Scientist: How does a small binder grip a surface that mixes charged side chains, exposed backbone and greasy patches? Our target is a probable zinc-binding domain-containing protein from Lysobacter, possibly just one domain of it.

Target: MPKRKNKKPGAGPAAALNRSRWSQASRRSVACELAGDHYLDRPSTCRNCGDGFVFTAQQQREAYEVRKAYIWQQRVLCAPCWQQRVHLVGELKRIRSRWARERASVKRDPQALRQWRDVLAQLPRYGLREDRAQRAMVDRLWATAARIEV

Starting minibinder, 64 residues: VSGDEDNENGIIKYASPEAIEYYAEQLRRKARETGDAGLIRRLARRFESEVEEQARLAEEARRR

Co-folded model of the target and the binder:
Amino acid sequence: MPKRKNKKPGAGPAAALNRSRWSQASRRSVACELAGDHYLDRPSTCRNCGDGFVFTAQQQREAYEVRKAYIWQQRVLCAPCWQQRVHLVGELKRIRSRWARERASVKRDPQALRQWRDVLAQLPRYGLREDRAQRAMVDRLWATAARIEV
Amino acid sequence: VSGDEDNENGIIKYASPEAIEYYAEQLRRKARETGDAGLIRRLARRFESEVEEQARLAEEARRR
Repeated sequence: MPKRKNKKPGAGPAAALNRSRWSQASRRSVACELAGDHYLDRPSTCRNCGDGFVFTAQQQREAYEVRKAYIWQQRVLCAPCWQQRVHLVGELKRIRSRWARERASVKRDPQALRQWRDVLAQLPRYGLREDRAQRAMVDRLWATAARIEV
Repeated sequence: VSGDEDNENGIIKYASPEAIEYYAEQLRRKARETGDAGLIRRLARRFESEVEEQARLAEEARRR
């Protein structure tokens, strides 16, 4: 347990960088030749909310040396926005499961279709692929359900 | 390049513009610190090739 004696203000702790522990793909990358002897804390801006956060040196070592993430991959969401992304993916799975089982019921449920549309609209902000065909289908279903409900 | 979006604690599994800019700056820094122009030209060519490869992989993932 590193009970580090002192943390320098404005400069997070360095973590030793051992590129022999990187994945093979990372070791073949130009980043391997550009890397120094330490990871350094990397200030970043959350792609979704704009808040500042830090991809710490220790988080980088864990990601690249333990989990073998490819060195070009970077943390781009703060922790709260990452948790929201996980929530949206889970919500989408639940909605699509209901659609597969209860298609007619979902077609007659404008609130469920609105929720589905809203989830799909948020995905790109969290770095997930836009599914334009699904979004167009859900928009048509919602418009139909709203008209019929009258 | 896009892999498992649910397991990475906020790490996106493809090269981002921010990552590209970070390594471009590291290359520029190394160029200022070394007199080995041959090394810098080699690293720059590799950097550009890797950026192009990342763009190709992202495009392939989009088509699936």

Colleague: It has to cover nonpolar surface while giving partners to the polar groups it shields from water. This binder uses a long loop and two helices. All structures and outcomes here are computed, with no experimental confirmation. Each variant is compared with its parent, the best design so far.

Scientist: What does S16T do in the binder's loop?

Colleague: Predicted binding is about the same. Serine and threonine both only graze the target near Q74 and V76, so the added methyl seems to find little to do. The parent stays.

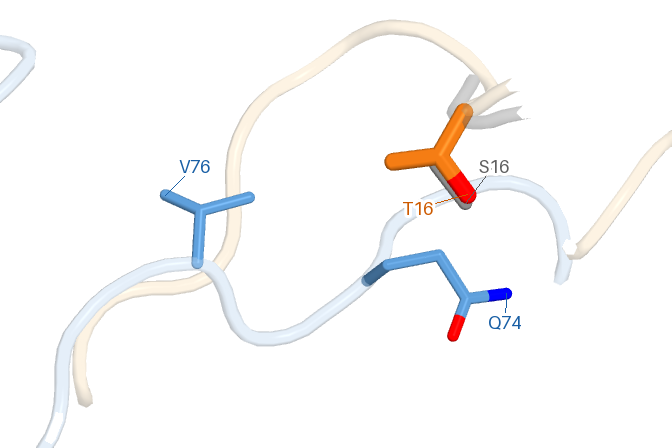
S16T near target Q74 and V76, with the old side chain gray, the new one orange and target residues blue. These views use one predicted model apiece and draw its polar contacts as dashes; a bond that most other predictions lack is treated as absent in the text.

Scientist: And Y14P, in the same loop?

Colleague: It leaves predicted binding level. Tyrosine merely brushes target W72 and Q73, and proline still brushes Q73. The ring appears dispensable, but the change isn't kept.

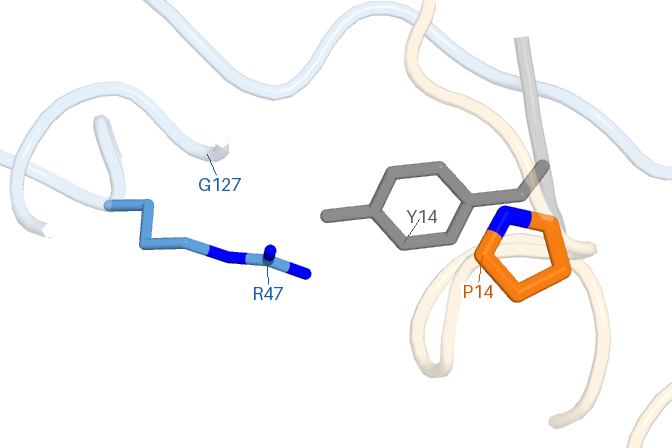
Y14P, shown with target R47 and G127.

Scientist: What about combining I12L in the loop, E18K in helix 1 and R46V in helix 2?

Colleague: Predicted binding is much weaker, and the variant is dropped. In the parent, I12 pairs its backbone with target Q74, while E18 and R46 form salt bridges with target R47 and E33. The variant cannot be placed reliably, so no single change can be blamed.

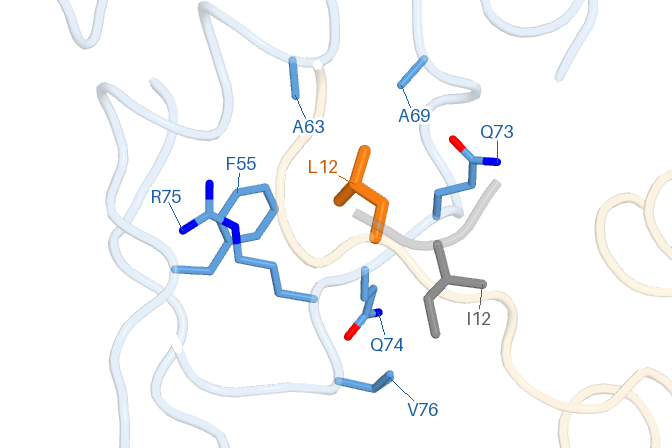
I12L among target F55, A63, A69 and Q73 to V76.

Scientist: Suppose E50D shortens that acid in helix 2?

Colleague: Predicted binding hardly moves. Aspartate loses the hydrogen bonds to target S29 and W72, but still rests against both and bonds to the V30 backbone, which may suffice. Glutamate stays.

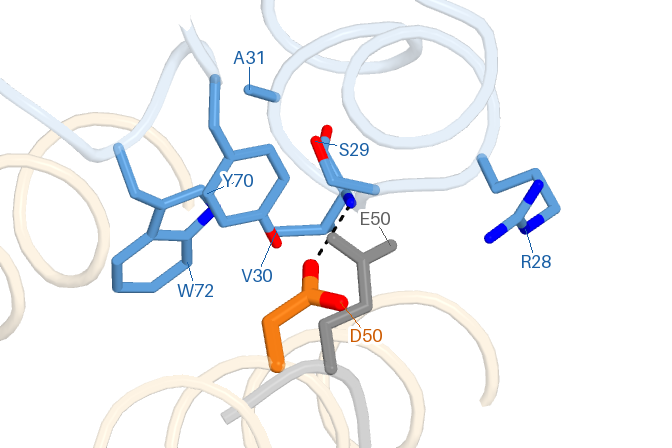
E50D beside target S29, V30 and W72.

Scientist: How does R46N fare?

Colleague: There is no real change in predicted binding. Asparagine gives up the salt bridge to target E33 and the hydrogen bond to the R28 backbone, keeping only the contact with V30. Those polar links seem to add little, and the parent stands.

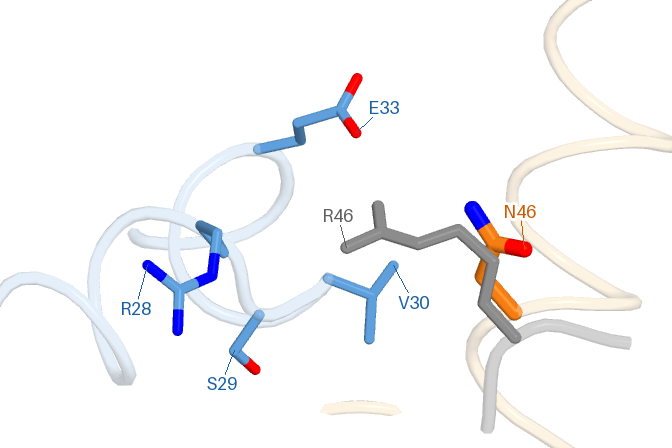
R46N facing target R28, S29, V30 and E33.

Scientist: Back in the loop, what comes of I11L?

Colleague: Predicted binding is similar, so isoleucine remains. Both isomers lie against target Q73, Q74 and R75. Leucine also reaches F55, while contacts elsewhere are both gained and lost.

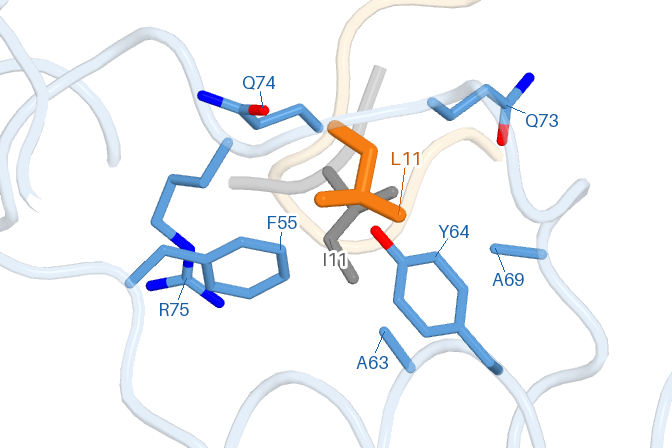
I11L with target F55, Q73, Q74 and R75.

Scientist: And R42A, in the binder's second helix?

Colleague: Predicted binding holds steady. The salt bridge to target E33 goes, and alanine makes no lasting contact. Water competes for charged groups, which may explain why the pair is worth so little. The change isn't carried forward.

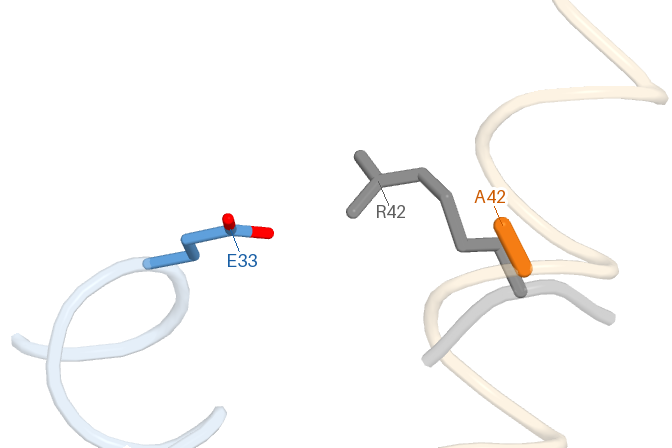
Binder R42A opposite target E33.

Scientist: What does E5D do, early in the loop?

Colleague: It makes little difference to predicted binding. Glutamate only skims target R85 and L128, and the shorter aspartate has no steady partner, so there was probably little to lose. The parent is retained.

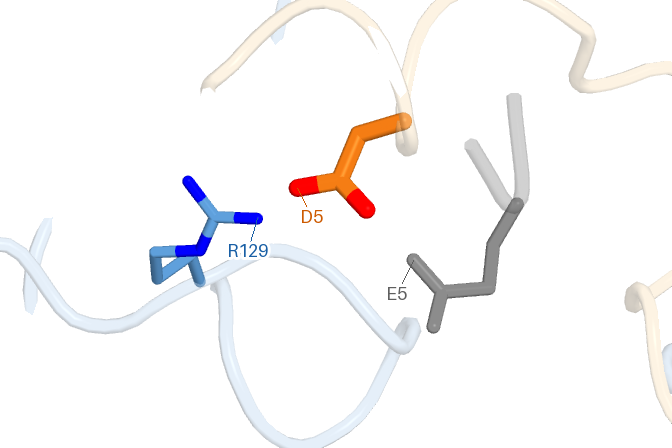
E5D, shown with target R129.

Scientist: What if A61W puts a large ring near the end of helix 2?

Colleague: Predicted binding stays about level, and alanine is kept. Where alanine just reaches target R129, tryptophan covers P124, G127, L128 and R129. The contacts don't explain why that extra coverage brings nothing.

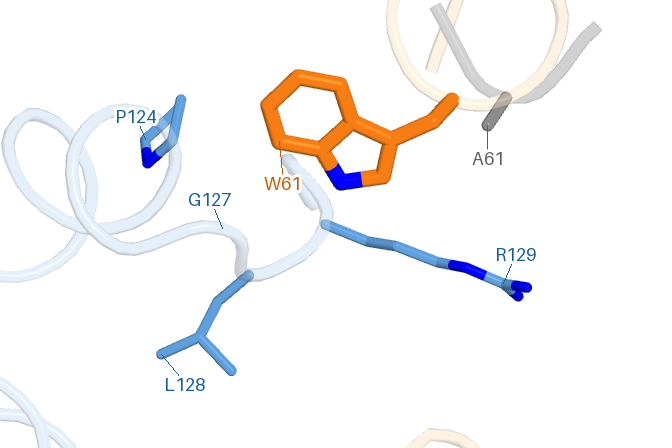
A61W against target P124, G127, L128 and R129.

Scientist: And Y23W, in helix 1?

Colleague: Predicted binding is much stronger. Tyrosine touches target A31 and W72; tryptophan keeps both and adds L34, A35 and I71. Its larger ring system probably fills this hydrophobic patch better, hiding more of it from water. Binder E50 also gains a hydrogen bond to target Y70, though it packs less against V30. This variant becomes the parent.

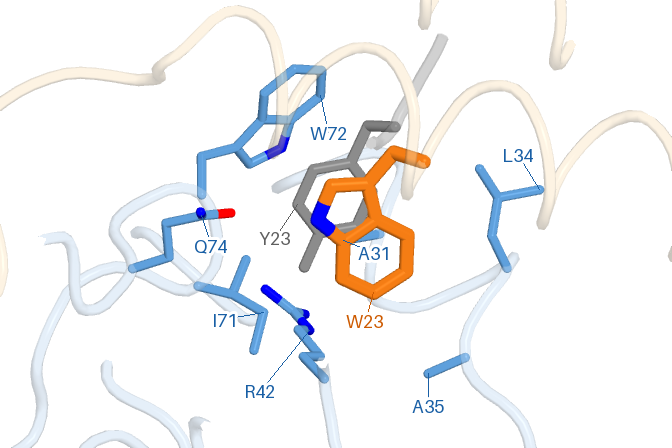
Y23W amid target A31, L34, A35, I71 and W72.

Scientist: What happens with Y22W, R46M and R62D together, across both helices?

Colleague: Predicted binding is comparable, so none is kept. Tryptophan leans on target R42 as tyrosine did. Methionine retains target V30 without arginine's polar bonds, and binder position 62 barely reaches target R129 with either charge.

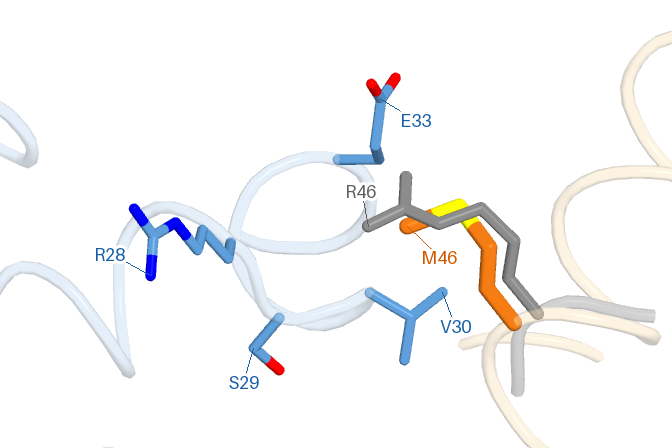
R46M next to target R28, S29, V30 and E33.

Scientist: How about D6V and I12A in the loop, with E18Q in helix 1?

Colleague: This gives stronger predicted binding, and all three enter the parent. Valine grazes target R85, where aspartate had no steady partner. Alanine preserves the backbone pairing with target Q74 and the contact with V76, so neither needs isoleucine's bulk. Glutamine trades the salt bridge with target R47 for a hydrogen bond to the T45 backbone. The gain cannot be assigned to any one change.

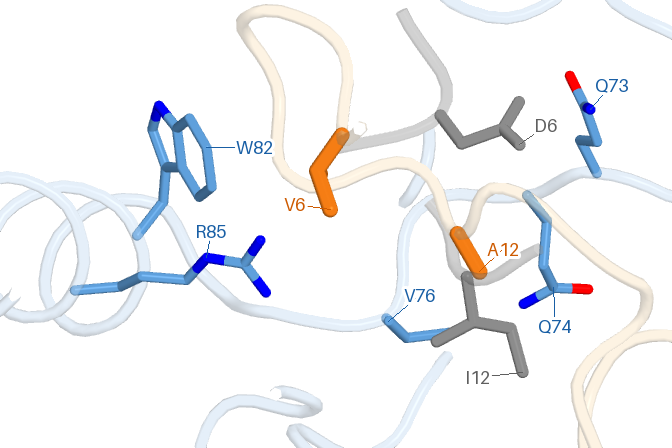
D6V and I12A with target Q73, Q74, V76, W82 and R85.

Scientist: And D4N in the loop, with R46V and R62S in helix 2?

Colleague: Predicted binding is essentially unchanged, and the parent stays. Residue 4 goes from brushing target L128 to a backbone hydrogen bond with R47, and serine loses a faint touch on target R129. Valine keeps target V30 but drops the R28 bond. R46V is tolerated here, which suggests it doesn't account for the earlier large loss alone.

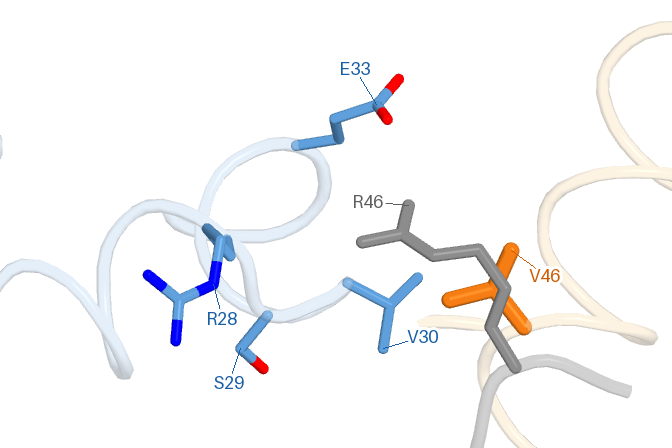
R46V near target R28, S29, V30 and E33.

Scientist: What about R46K, which conserves the charge?

Colleague: Predicted binding roughly matches the parent's, so arginine stays. Lysine keeps the contacts with target R28 and V30, touches S29 and forms a salt bridge to E33 that this parent's arginine lacks. Pairing with E33 again seems to matter little.

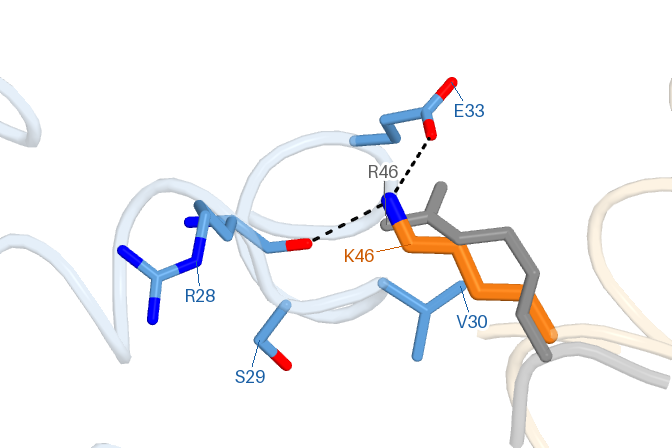
R46K alongside target R28, S29, V30 and E33.

Scientist: And R46K with I20V and Y22F in helix 1?

Colleague: The set is neutral for predicted binding and isn't adopted. Lysine behaves as before, the smaller valine still meets target W72, and phenylalanine still lies against target R42. The tyrosine hydroxyl looks unnecessary there.

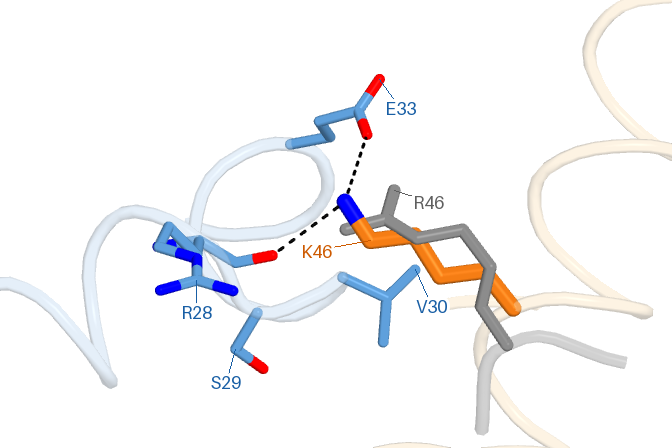
R46K, drawn with target R28, S29, V30 and E33.

Scientist: What does I11L do on the current parent?

Colleague: Predicted binding is stronger, and leucine is carried forward. It keeps target Q73, Q74 and R75 but loses F55, and binder G10 loses its backbone bond to target V76. The contacts don't explain the gain. Since the same change was neutral earlier, its effect appears to depend on the surrounding sequence.

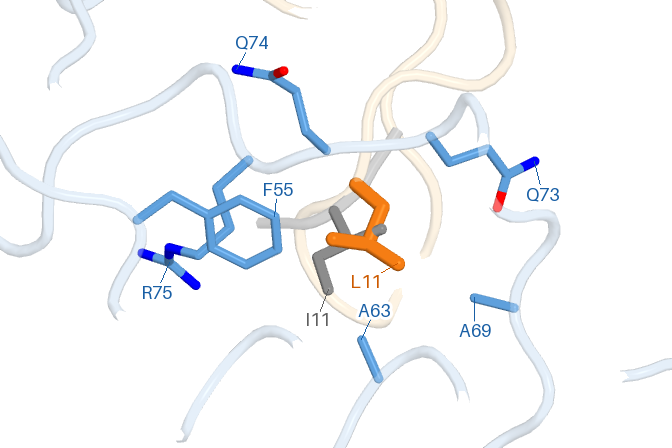
I11L among target F55, A63, A69, Q73, Q74 and R75.

Scientist: Next door, what about A12T?

Colleague: No clear shift appears in predicted binding, so alanine remains. Threonine keeps the backbone pairing with target Q74 and the V76 contact, and adds hydrogen bonds to Q73 and Q74. These may only repay bonds given up with water.

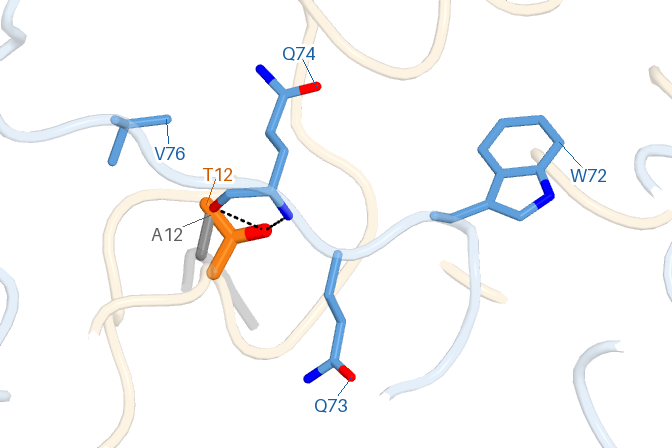
A12T beside target W72, Q73, Q74 and V76.

Scientist: And lengthening a loop acid with D4E?

Colleague: Predicted binding is much the same. Aspartate has a backbone hydrogen bond to target R47, whereas glutamate lies against that arginine and forms a salt bridge. It looks like an even trade, and the parent stands.

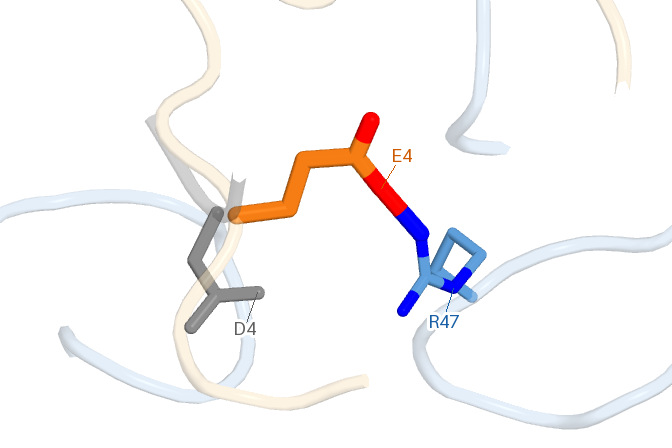
D4E facing target R47.

Scientist: What does Q18R do in helix 1?

Colleague: It has little effect on predicted binding and isn't kept. In this parent, glutamine only skims target S44, T45 and Q74, while arginine hydrogen-bonds to T45. A positive charge is therefore tolerated here, which cautions against blaming the earlier loss on E18K's charge alone.

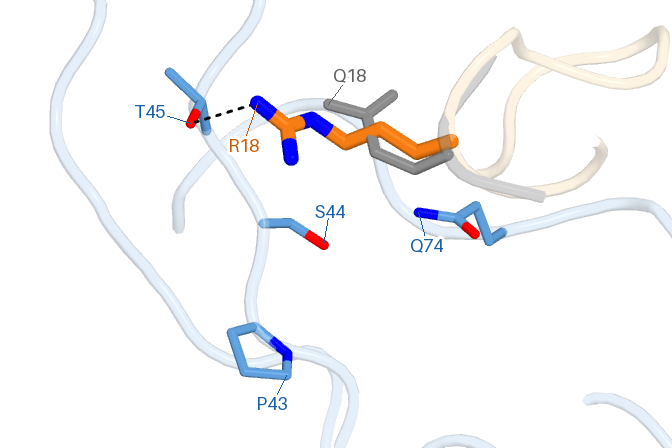
Q18R near target P43, S44, T45 and Q74.

Scientist: Which design comes out best overall?

Colleague: The one carrying D6V, I11L, I12A, E18Q and Y23W. Its predicted binding is much stronger than the start's, and its interface is modelled with confidence.

Final sequence: VSGDEVNENGLAKYASPQAIEYWAEQLRRKARETGDAGLIRRLARRFESEVEEQARLAEEARRR

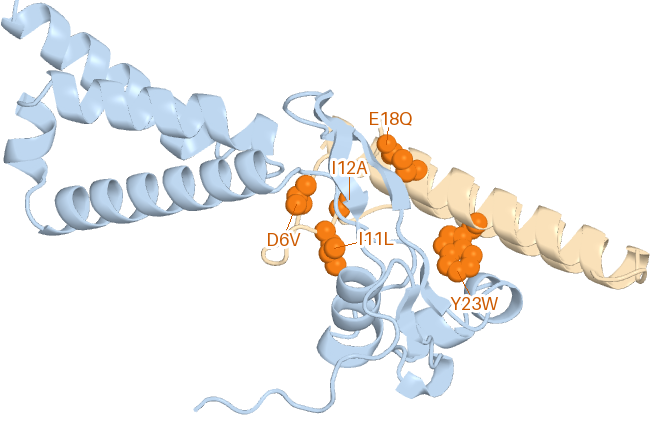
The whole final complex, with the target pale blue, the binder pale orange and side chains that differ from the start as orange spheres.

Scientist: So what does this target want from a binder?

Colleague: The predictions most clearly favor tryptophan at binder position 23, covering target A31, L34, A35, I71 and W72. Nonpolar binder residues surround it: A15, F47 and V51 meet target W72, L27 meets target L34, and L43 meets target V30. At binder position 50, either acid can bond to the target's V30 backbone.

In the loop, they favor leucine at 11, at least in the final context, and a residue at 12 that pairs its backbone with target Q74, for which alanine or threonine is enough. Binder V6, A12 and Q18 are supported only as a group. Position 22 accepts each aromatic ring tried, and position 46 takes varied side chains that touch target V30.

The predictions give little reason to add salt bridges to target E33 or R47, or bulk at binder position 61, and they argue against combining I12L, E18K and R46V.